Engineer: A tryptophan on a strand of the target lies beside a helix at the site this nanobody covers. The target is a dinitrogenase iron-molybdenum cofactor biosynthesis domain-containing protein from Pseudomonadota.

Target: MPRPIRIACATESGRLIDGHFGSCRAFAIWDVGPDDITFIEARSTLEADESADRNRARAELIQDCQITYVQEIGGPAAAKVVRAGVHPLRVAPGTSMHAMLERLQQALRKPPPWLARVMGIEAASLARYRLHIEQAEEG

Starting nanobody: QLQLVESGGGLVQAGGSMRLSCAASGFSVIIVMGWHRQAPGKQRELVAKIAVEYAQYDDSVKGRFTISRDNTKNTVYLQMNSLKVEDTAVYYCAAIAYAHRLLADYWGQGTQVTVSS

Predicted starting complex, target first:
Amino acid sequence: MPRPIRIACATESGRLIDGHFGSCRAFAIWDVGPDDITFIEARSTLEADESADRNRARAELIQDCQITYVQEIGGPAAAKVVRAGVHPLRVAPGTSMHAMLERLQQALRKPPPWLARVMGIEAASLARYRLHIEQAEEG
Amino acid sequence: QLQLVESGGGLVQAGGSMRLSCAASGFSVIIVMGWHRQAPGKQRELVAKIAVEYAQYDDSVKGRFTISRDNTKNTVYLQMNSLKVEDTAVYYCAAIAYAHRLLADYWGQGTQVTVSS
């Protein structure tokens, strides 16, 4: 049974993914699995911004996450996020956190190759994973 | 100026229903709203919380309680059905929010819910 993936949503509003990576005041942290979406916590960026290298500290703040959703991220910051092992994804302006979380959840049921890599599922194992999901939905 | 104001508590017979409301004012951004409760001699415990549109419930209230949020009013509701004597407690509204520059937990004053048999 694959574990849920952890994601960080950059938010200013608490409802939209409307934060820039380098300036958002919080990351909303979620665990997303094929059957559950669970809010974990909101992480303040205040202490990270006291660091001499603010973007590195922000990346470390979310380094337990597999994906971060942001409205915007600059190239130098994106490099630090990737070095921390986190996959950055930009979203269109106005993107609802709810809508994105549901799209991710649906994708986890039939993951495309990039998401399967994030989940740690090898290509040879995908058929077994999909069968397991189908059996859980029927039971 | 920052306020979480609970309403709707009181006395109810077991098996009955009650709806709690909490209105938030003065906050710049509210990320999570929810309800905790504290029975006499016990620690305060989470009852329900809502972030965006995802609700989480303590196992003791699943299927009986429903949390909902009206974002246009910054108000959270707790619909409590099939109430049990064990639900007797002071119920506190809680929010994780910004006030000024600080992200923190904020609490209301609490409202008593008493379930009689």

Analyst: All structures and binding outcomes here are computed rather than measured. Numbering runs sequentially along each chain, without an antibody scheme.

Engineer: Each mutant builds on the best design so far, the incumbent. Does p.Ile96Glu make the association less stable?

Analyst: No, predicted stability is about the same. Either side chain at this CDR3 position only grazes target Ala42, so there seems little to lose. The incumbent stays.

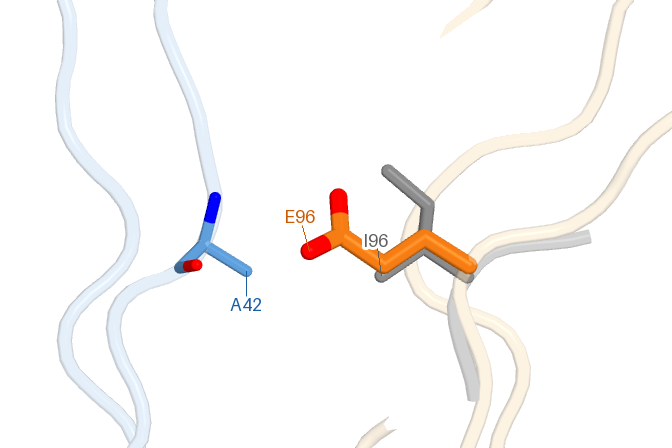
The p.Ile96Glu substitution near target Ala42, with the old side chain gray, the new one orange and target residues blue. In every panel, a dashed line is a polar contact in that particular model; the description keeps to bonds found in a majority of the models.

Engineer: Is the mutant with p.Val29Leu, p.Tyr54Ile and p.Gln56Asn a stronger binder than the incumbent?

Analyst: No, it is predicted weaker. In the incumbent, CDR1 Val29 touches target Ser13, CDR2 Tyr54 lies against target Trp30, Ile37, His98 and Leu101, and nearby Gln56 hydrogen-bonds to target Phe39's backbone. The mutant cannot be placed reliably, and no substitution can be singled out.

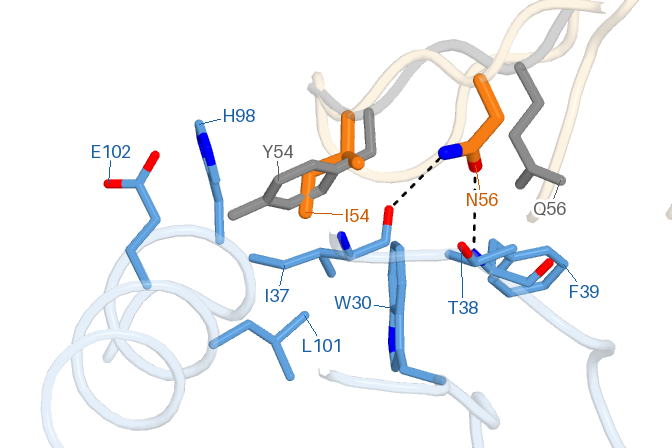
The p.Tyr54Ile and p.Gln56Asn substitutions near target Trp30, Phe39 and His98.

Engineer: Is p.Tyr98Leu harmful or helpful?

Analyst: Neither, by the prediction. CDR3 Tyr98 contacts target Arg25 and Ala26 and hydrogen-bonds to the arginine's backbone. Leucine keeps only the Arg25 packing, while binder Leu103 gains target Arg43. That hydrogen bond looks dispensable, though tyrosine stays.

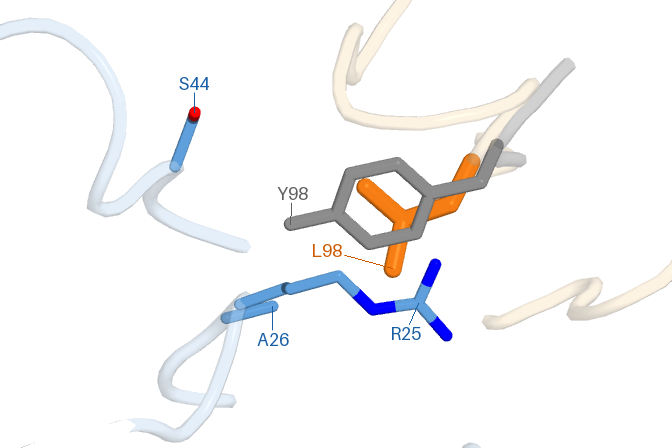
The p.Tyr98Leu substitution beside target Arg25, Ala26 and Ser44.

Engineer: True or false: p.Tyr54Gly changes binding very little.

Analyst: False; predicted binding deteriorates sharply, with no dependable pose. Glycine removes the ring lodged between the target's strands and helix, along with the side chain's hydrogen bonding to target His98. This suggests Tyr54 is an anchor.

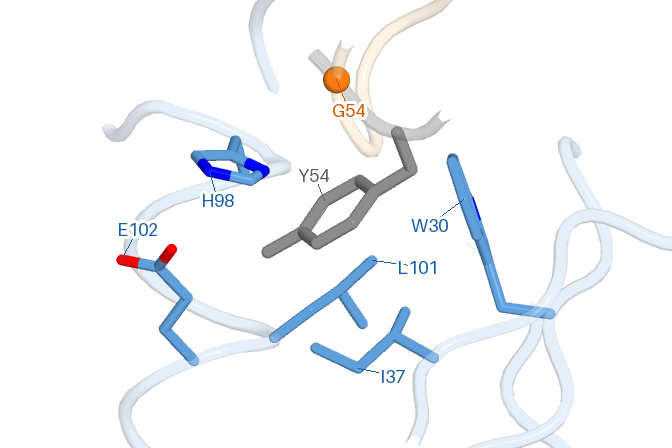
The p.Tyr54Gly substitution among target Trp30, Ile37, His98 and Leu101.

Engineer: Tell me if p.Ala51Phe compromises binding.

Analyst: Yes, modelled binding is severely compromised. CDR2 Ala51 rests against target Phe39, where a bulky ring probably cannot fit, although the mutant's placement is too uncertain to confirm a clash.

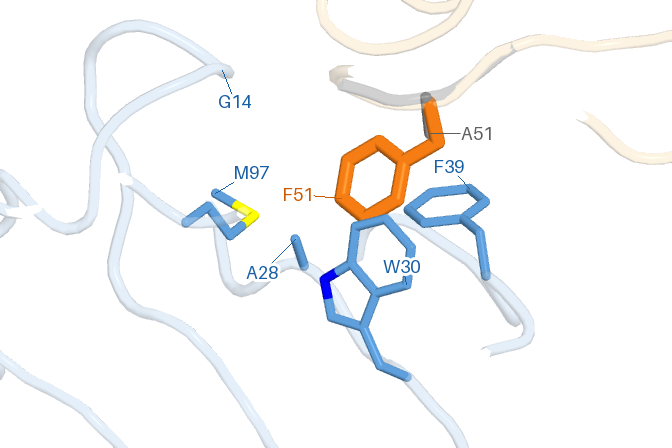
The p.Ala51Phe mutant laid onto the earlier pose, near target Trp30, Phe39 and Met97.

Engineer: Is binding diminished in the p.Ile31Phe mutant?

Analyst: No; it is predicted to be greatly enhanced. CDR1 Ile31 meets target Phe39 and Ala42, whereas phenylalanine reaches Thr11, Gly14, Ala26 and Ala42. The ring plausibly fills space left by these small residues. Binder Tyr98 trades target Ala26 for a hydrogen bond to Ser44, and binder Gln56 loses its backbone bond. This becomes the incumbent.

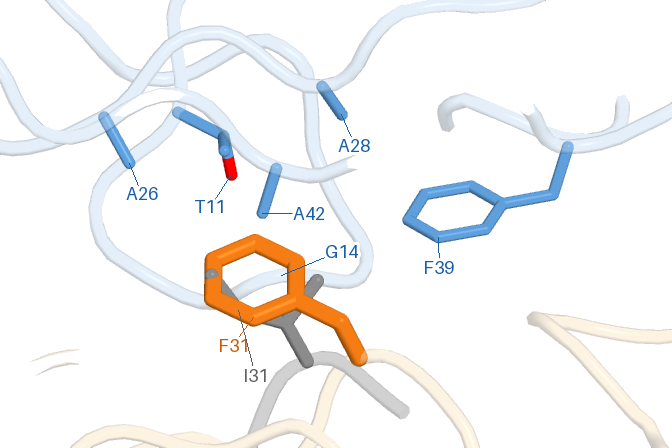
The p.Ile31Phe substitution among target Thr11, Gly14, Ala26 and Ala42.

Engineer: Does p.Leu103His make the association less stable?

Analyst: Yes, it is computed to be less stable. CDR3 Leu103 lies along target Ala42, Arg43 and Ser44. Histidine merely brushes Ala42, and binder Phe31 loses target Thr11. A nonpolar side chain seems to cover this strand better.

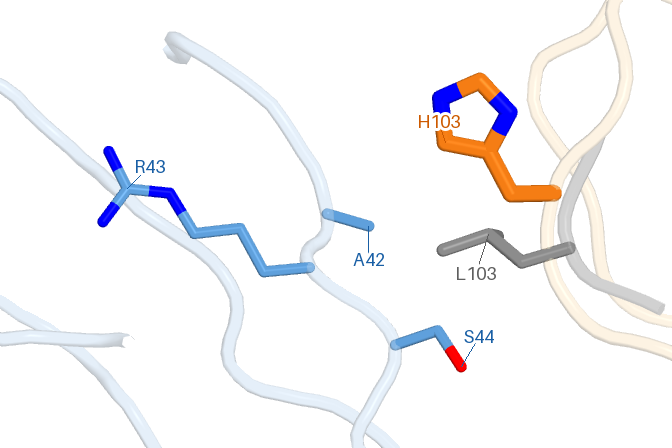
The p.Leu103His substitution beside target Ala42, Arg43 and Ser44.

Engineer: Do p.Gln56Asn, p.Tyr98Phe and p.Ala104Gly make a stronger binder?

Analyst: No, the prediction is equivalent, so none is kept. Binder Phe98 gives up tyrosine's hydrogen bonds but contacts target Arg25 and Ala26, and binder Phe31 gains target Phe39. Before and after, position 56 is peripheral and 104 has no lasting contact.

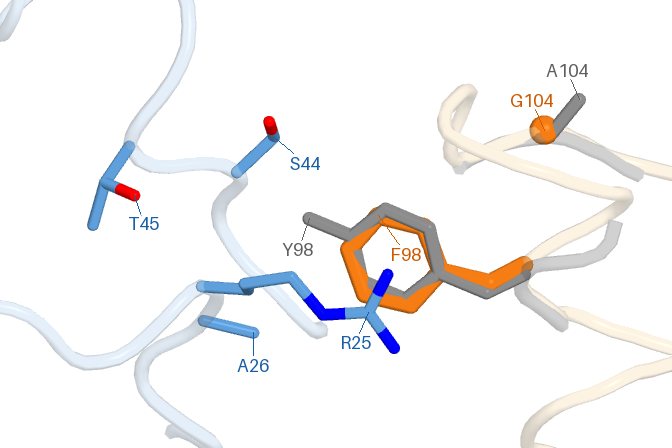
The p.Tyr98Phe and p.Ala104Gly substitutions with target Arg25, Ala26 and Ser44.

Engineer: Are p.Val32Trp, p.Tyr54Gln and p.Leu103Trp together harmful or helpful?

Analyst: Very harmful, the prediction suggests, and no trustworthy pose emerges. The Tyr54 ring disappears, while tryptophans replace valine against target Phe39 and leucine along target Ala42 to Ser44. Lost packing and crowding could both contribute.

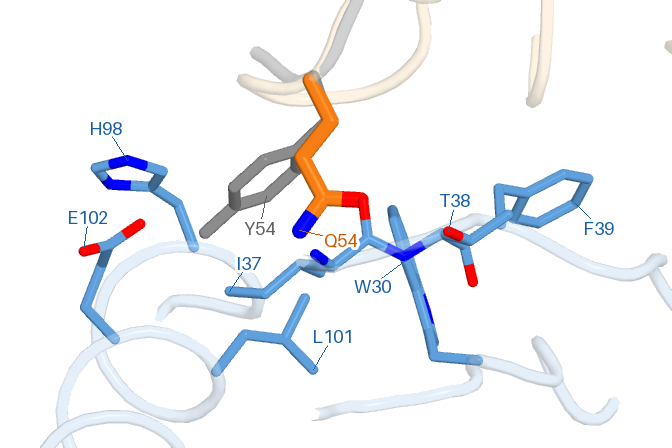
The p.Tyr54Gln substitution laid onto the earlier pose, near target Trp30, His98 and Glu102.

Engineer: True or false: combining p.Ile96Glu, p.Tyr98Phe and p.His100Gly changes binding very little.

Analyst: False; predicted binding improves, and all three carry forward. Unlike isoleucine, Glu96 hydrogen-bonds to target Ala42's backbone. Where His100 skims target Arg25, Gly100 bonds to it through its own backbone. Phe98 swaps hydrogen bonds for contact with target Ala26, and binder Val29 leaves target Ser13. Glycine may let CDR3 settle closer, but its effect is not isolated.

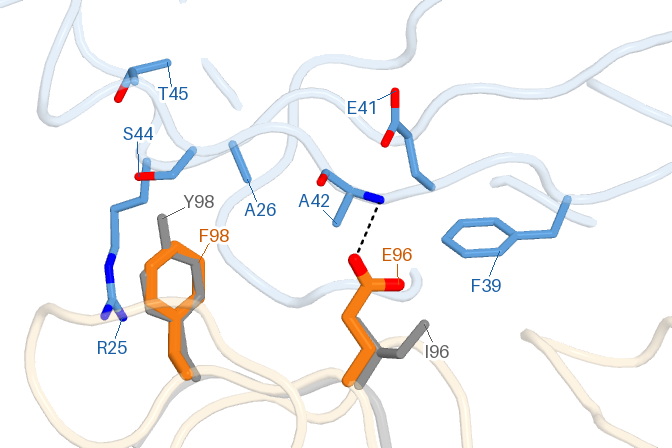
The p.Tyr98Phe and p.Ile96Glu substitutions near target Arg25, Ala26 and Ala42.

Engineer: Tell me if p.Tyr54Phe, p.Glu96Asp and p.Phe98Tyr compromise binding.

Analyst: Yes, binding is expected to suffer. Phe54 preserves the ring packing but lacks the hydroxyl that now bonds to target Glu102, and the shorter Asp96 loses the bond to target Ala42. Gains elsewhere, including Tyr98's restored hydrogen bonds, apparently fail to compensate.

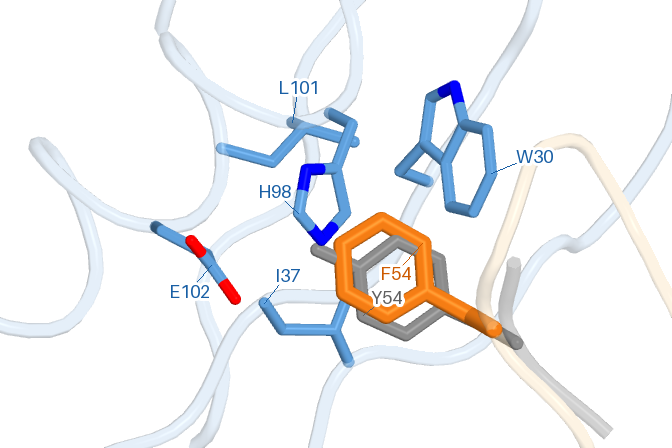
The p.Tyr54Phe substitution among target Trp30, His98 and Glu102.

Engineer: Is binding diminished with p.Tyr54His, p.Gln56Asn and p.Phe98Gly?

Analyst: Yes, greatly diminished in the prediction. His54 keeps target Trp30 and Ile37 but loses the helix. Asn56 drops the incumbent's bond to target Phe39, and Gly98 leaves target Arg25 and Ala26. Weakening CDR2 and CDR3 together probably outweighs the contacts gained elsewhere.

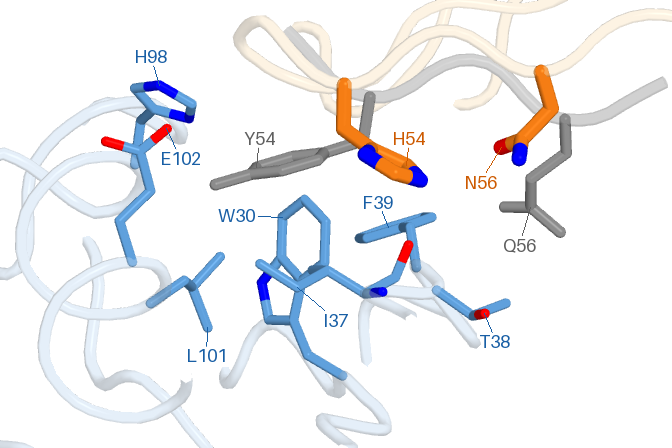
The p.Tyr54His and p.Gln56Asn substitutions near target Trp30, Ile37 and Phe39.

Engineer: Do p.Val32Ala, p.Val52Leu and p.Glu96Val make the association less stable?

Analyst: No, the modelled association becomes more stable, making this the incumbent. Ala32 still touches target Phe39, and the longer Leu52 adds target Arg15 to Trp30, Met97 and His98. Binder Phe31 and Lys49 engage target Phe39, and binder Ala51 reaches target Trp30. Binder positions 96 and 53 lose hydrogen bonds, so closer overall packing may explain the joint gain.

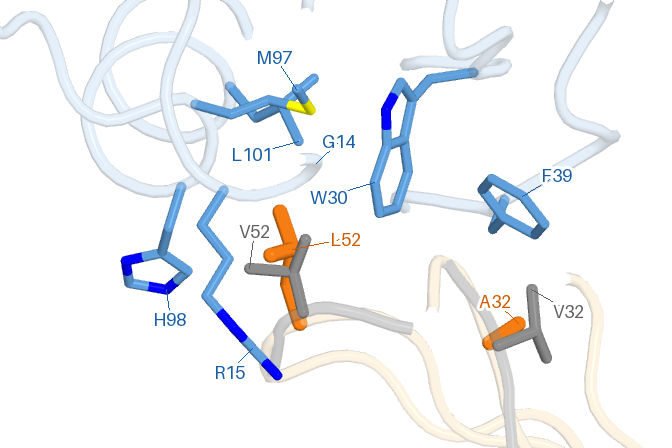
The p.Val52Leu and p.Val32Ala substitutions near target Arg15, Trp30 and Phe39.

Engineer: Is the p.Phe98Leu mutant a stronger binder than the incumbent?

Analyst: No, it is predicted equivalent, so phenylalanine stays. Leucine again holds target Arg25 without Ala26. Binder Arg101 picks up target Arg25, Thr45 and Leu46, perhaps offsetting that loss.

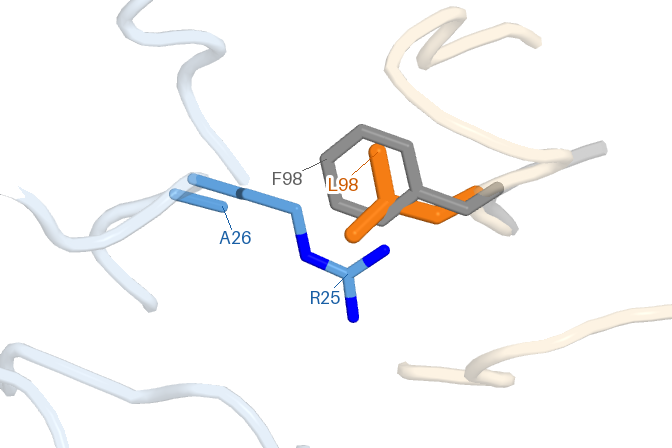
The p.Phe98Leu substitution beside target Arg25 and Ala26.

Engineer: Are p.Phe31Trp, p.Gln56Ser and p.Arg101Leu harmful or helpful?

Analyst: Harmful, going by the prediction. Trp31 gains target Ala28 but loses Phe39, and Ser56 cannot keep the bond to that phenylalanine's backbone. Binder position 101 remains marginal, while other CDR3 contacts with target Arg25, Ala26 and Arg43 drop away. The larger ring may shift the binder, but these effects cannot be separated.

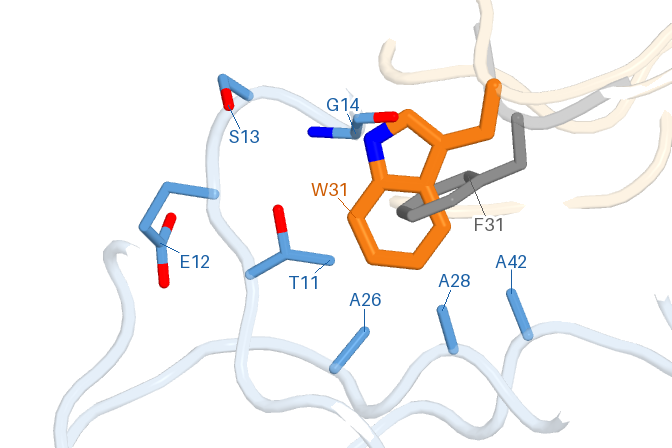
The p.Phe31Trp substitution among target Thr11, Gly14, Ala28 and Ala42.

Engineer: Which design comes out best?

Analyst: The one carrying p.Ile31Phe, p.Val32Ala, p.Val52Leu, p.Ile96Val, p.Tyr98Phe and p.His100Gly. It is predicted to bind far better than the start, with a confidently modelled interface.

Its sequence: QLQLVESGGGLVQAGGSMRLSCAASGFSVIFAMGWHRQAPGKQRELVAKIALEYAQYDDSVKGRFTISRDNTKNTVYLQMNSLKVEDTAVYYCAAVAFAGRLLADYWGQGTQVTVSS

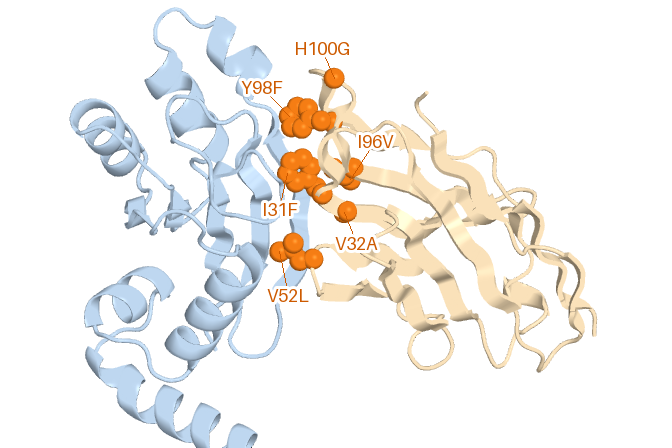
The final complex, with the target pale blue, the binder pale orange and side chains that differ from the start as orange spheres.

Engineer: What does this target want from a binder?

Analyst: The predictions favor aromatic anchors: Phe31 among the target's small residues, and Tyr54 between target Trp30 and the helix, bonding to Glu102. They also favor a small Ala51 against target Phe39 and a nonpolar Leu103 along target Ala42 to Ser44. Binder Ala32, Leu52 and Gly100 are supported only in combinations. Binder position 98 accepts tyrosine, phenylalanine or leucine against target Arg25, and 96 tolerates charged or nonpolar side chains.

Glycine at 54, bulk at 51 and histidine at 103 are best avoided. Other replacements of Tyr54, and tryptophan at 31, 32 or 103, also look unfavorable, though only on evidence from combined substitutions.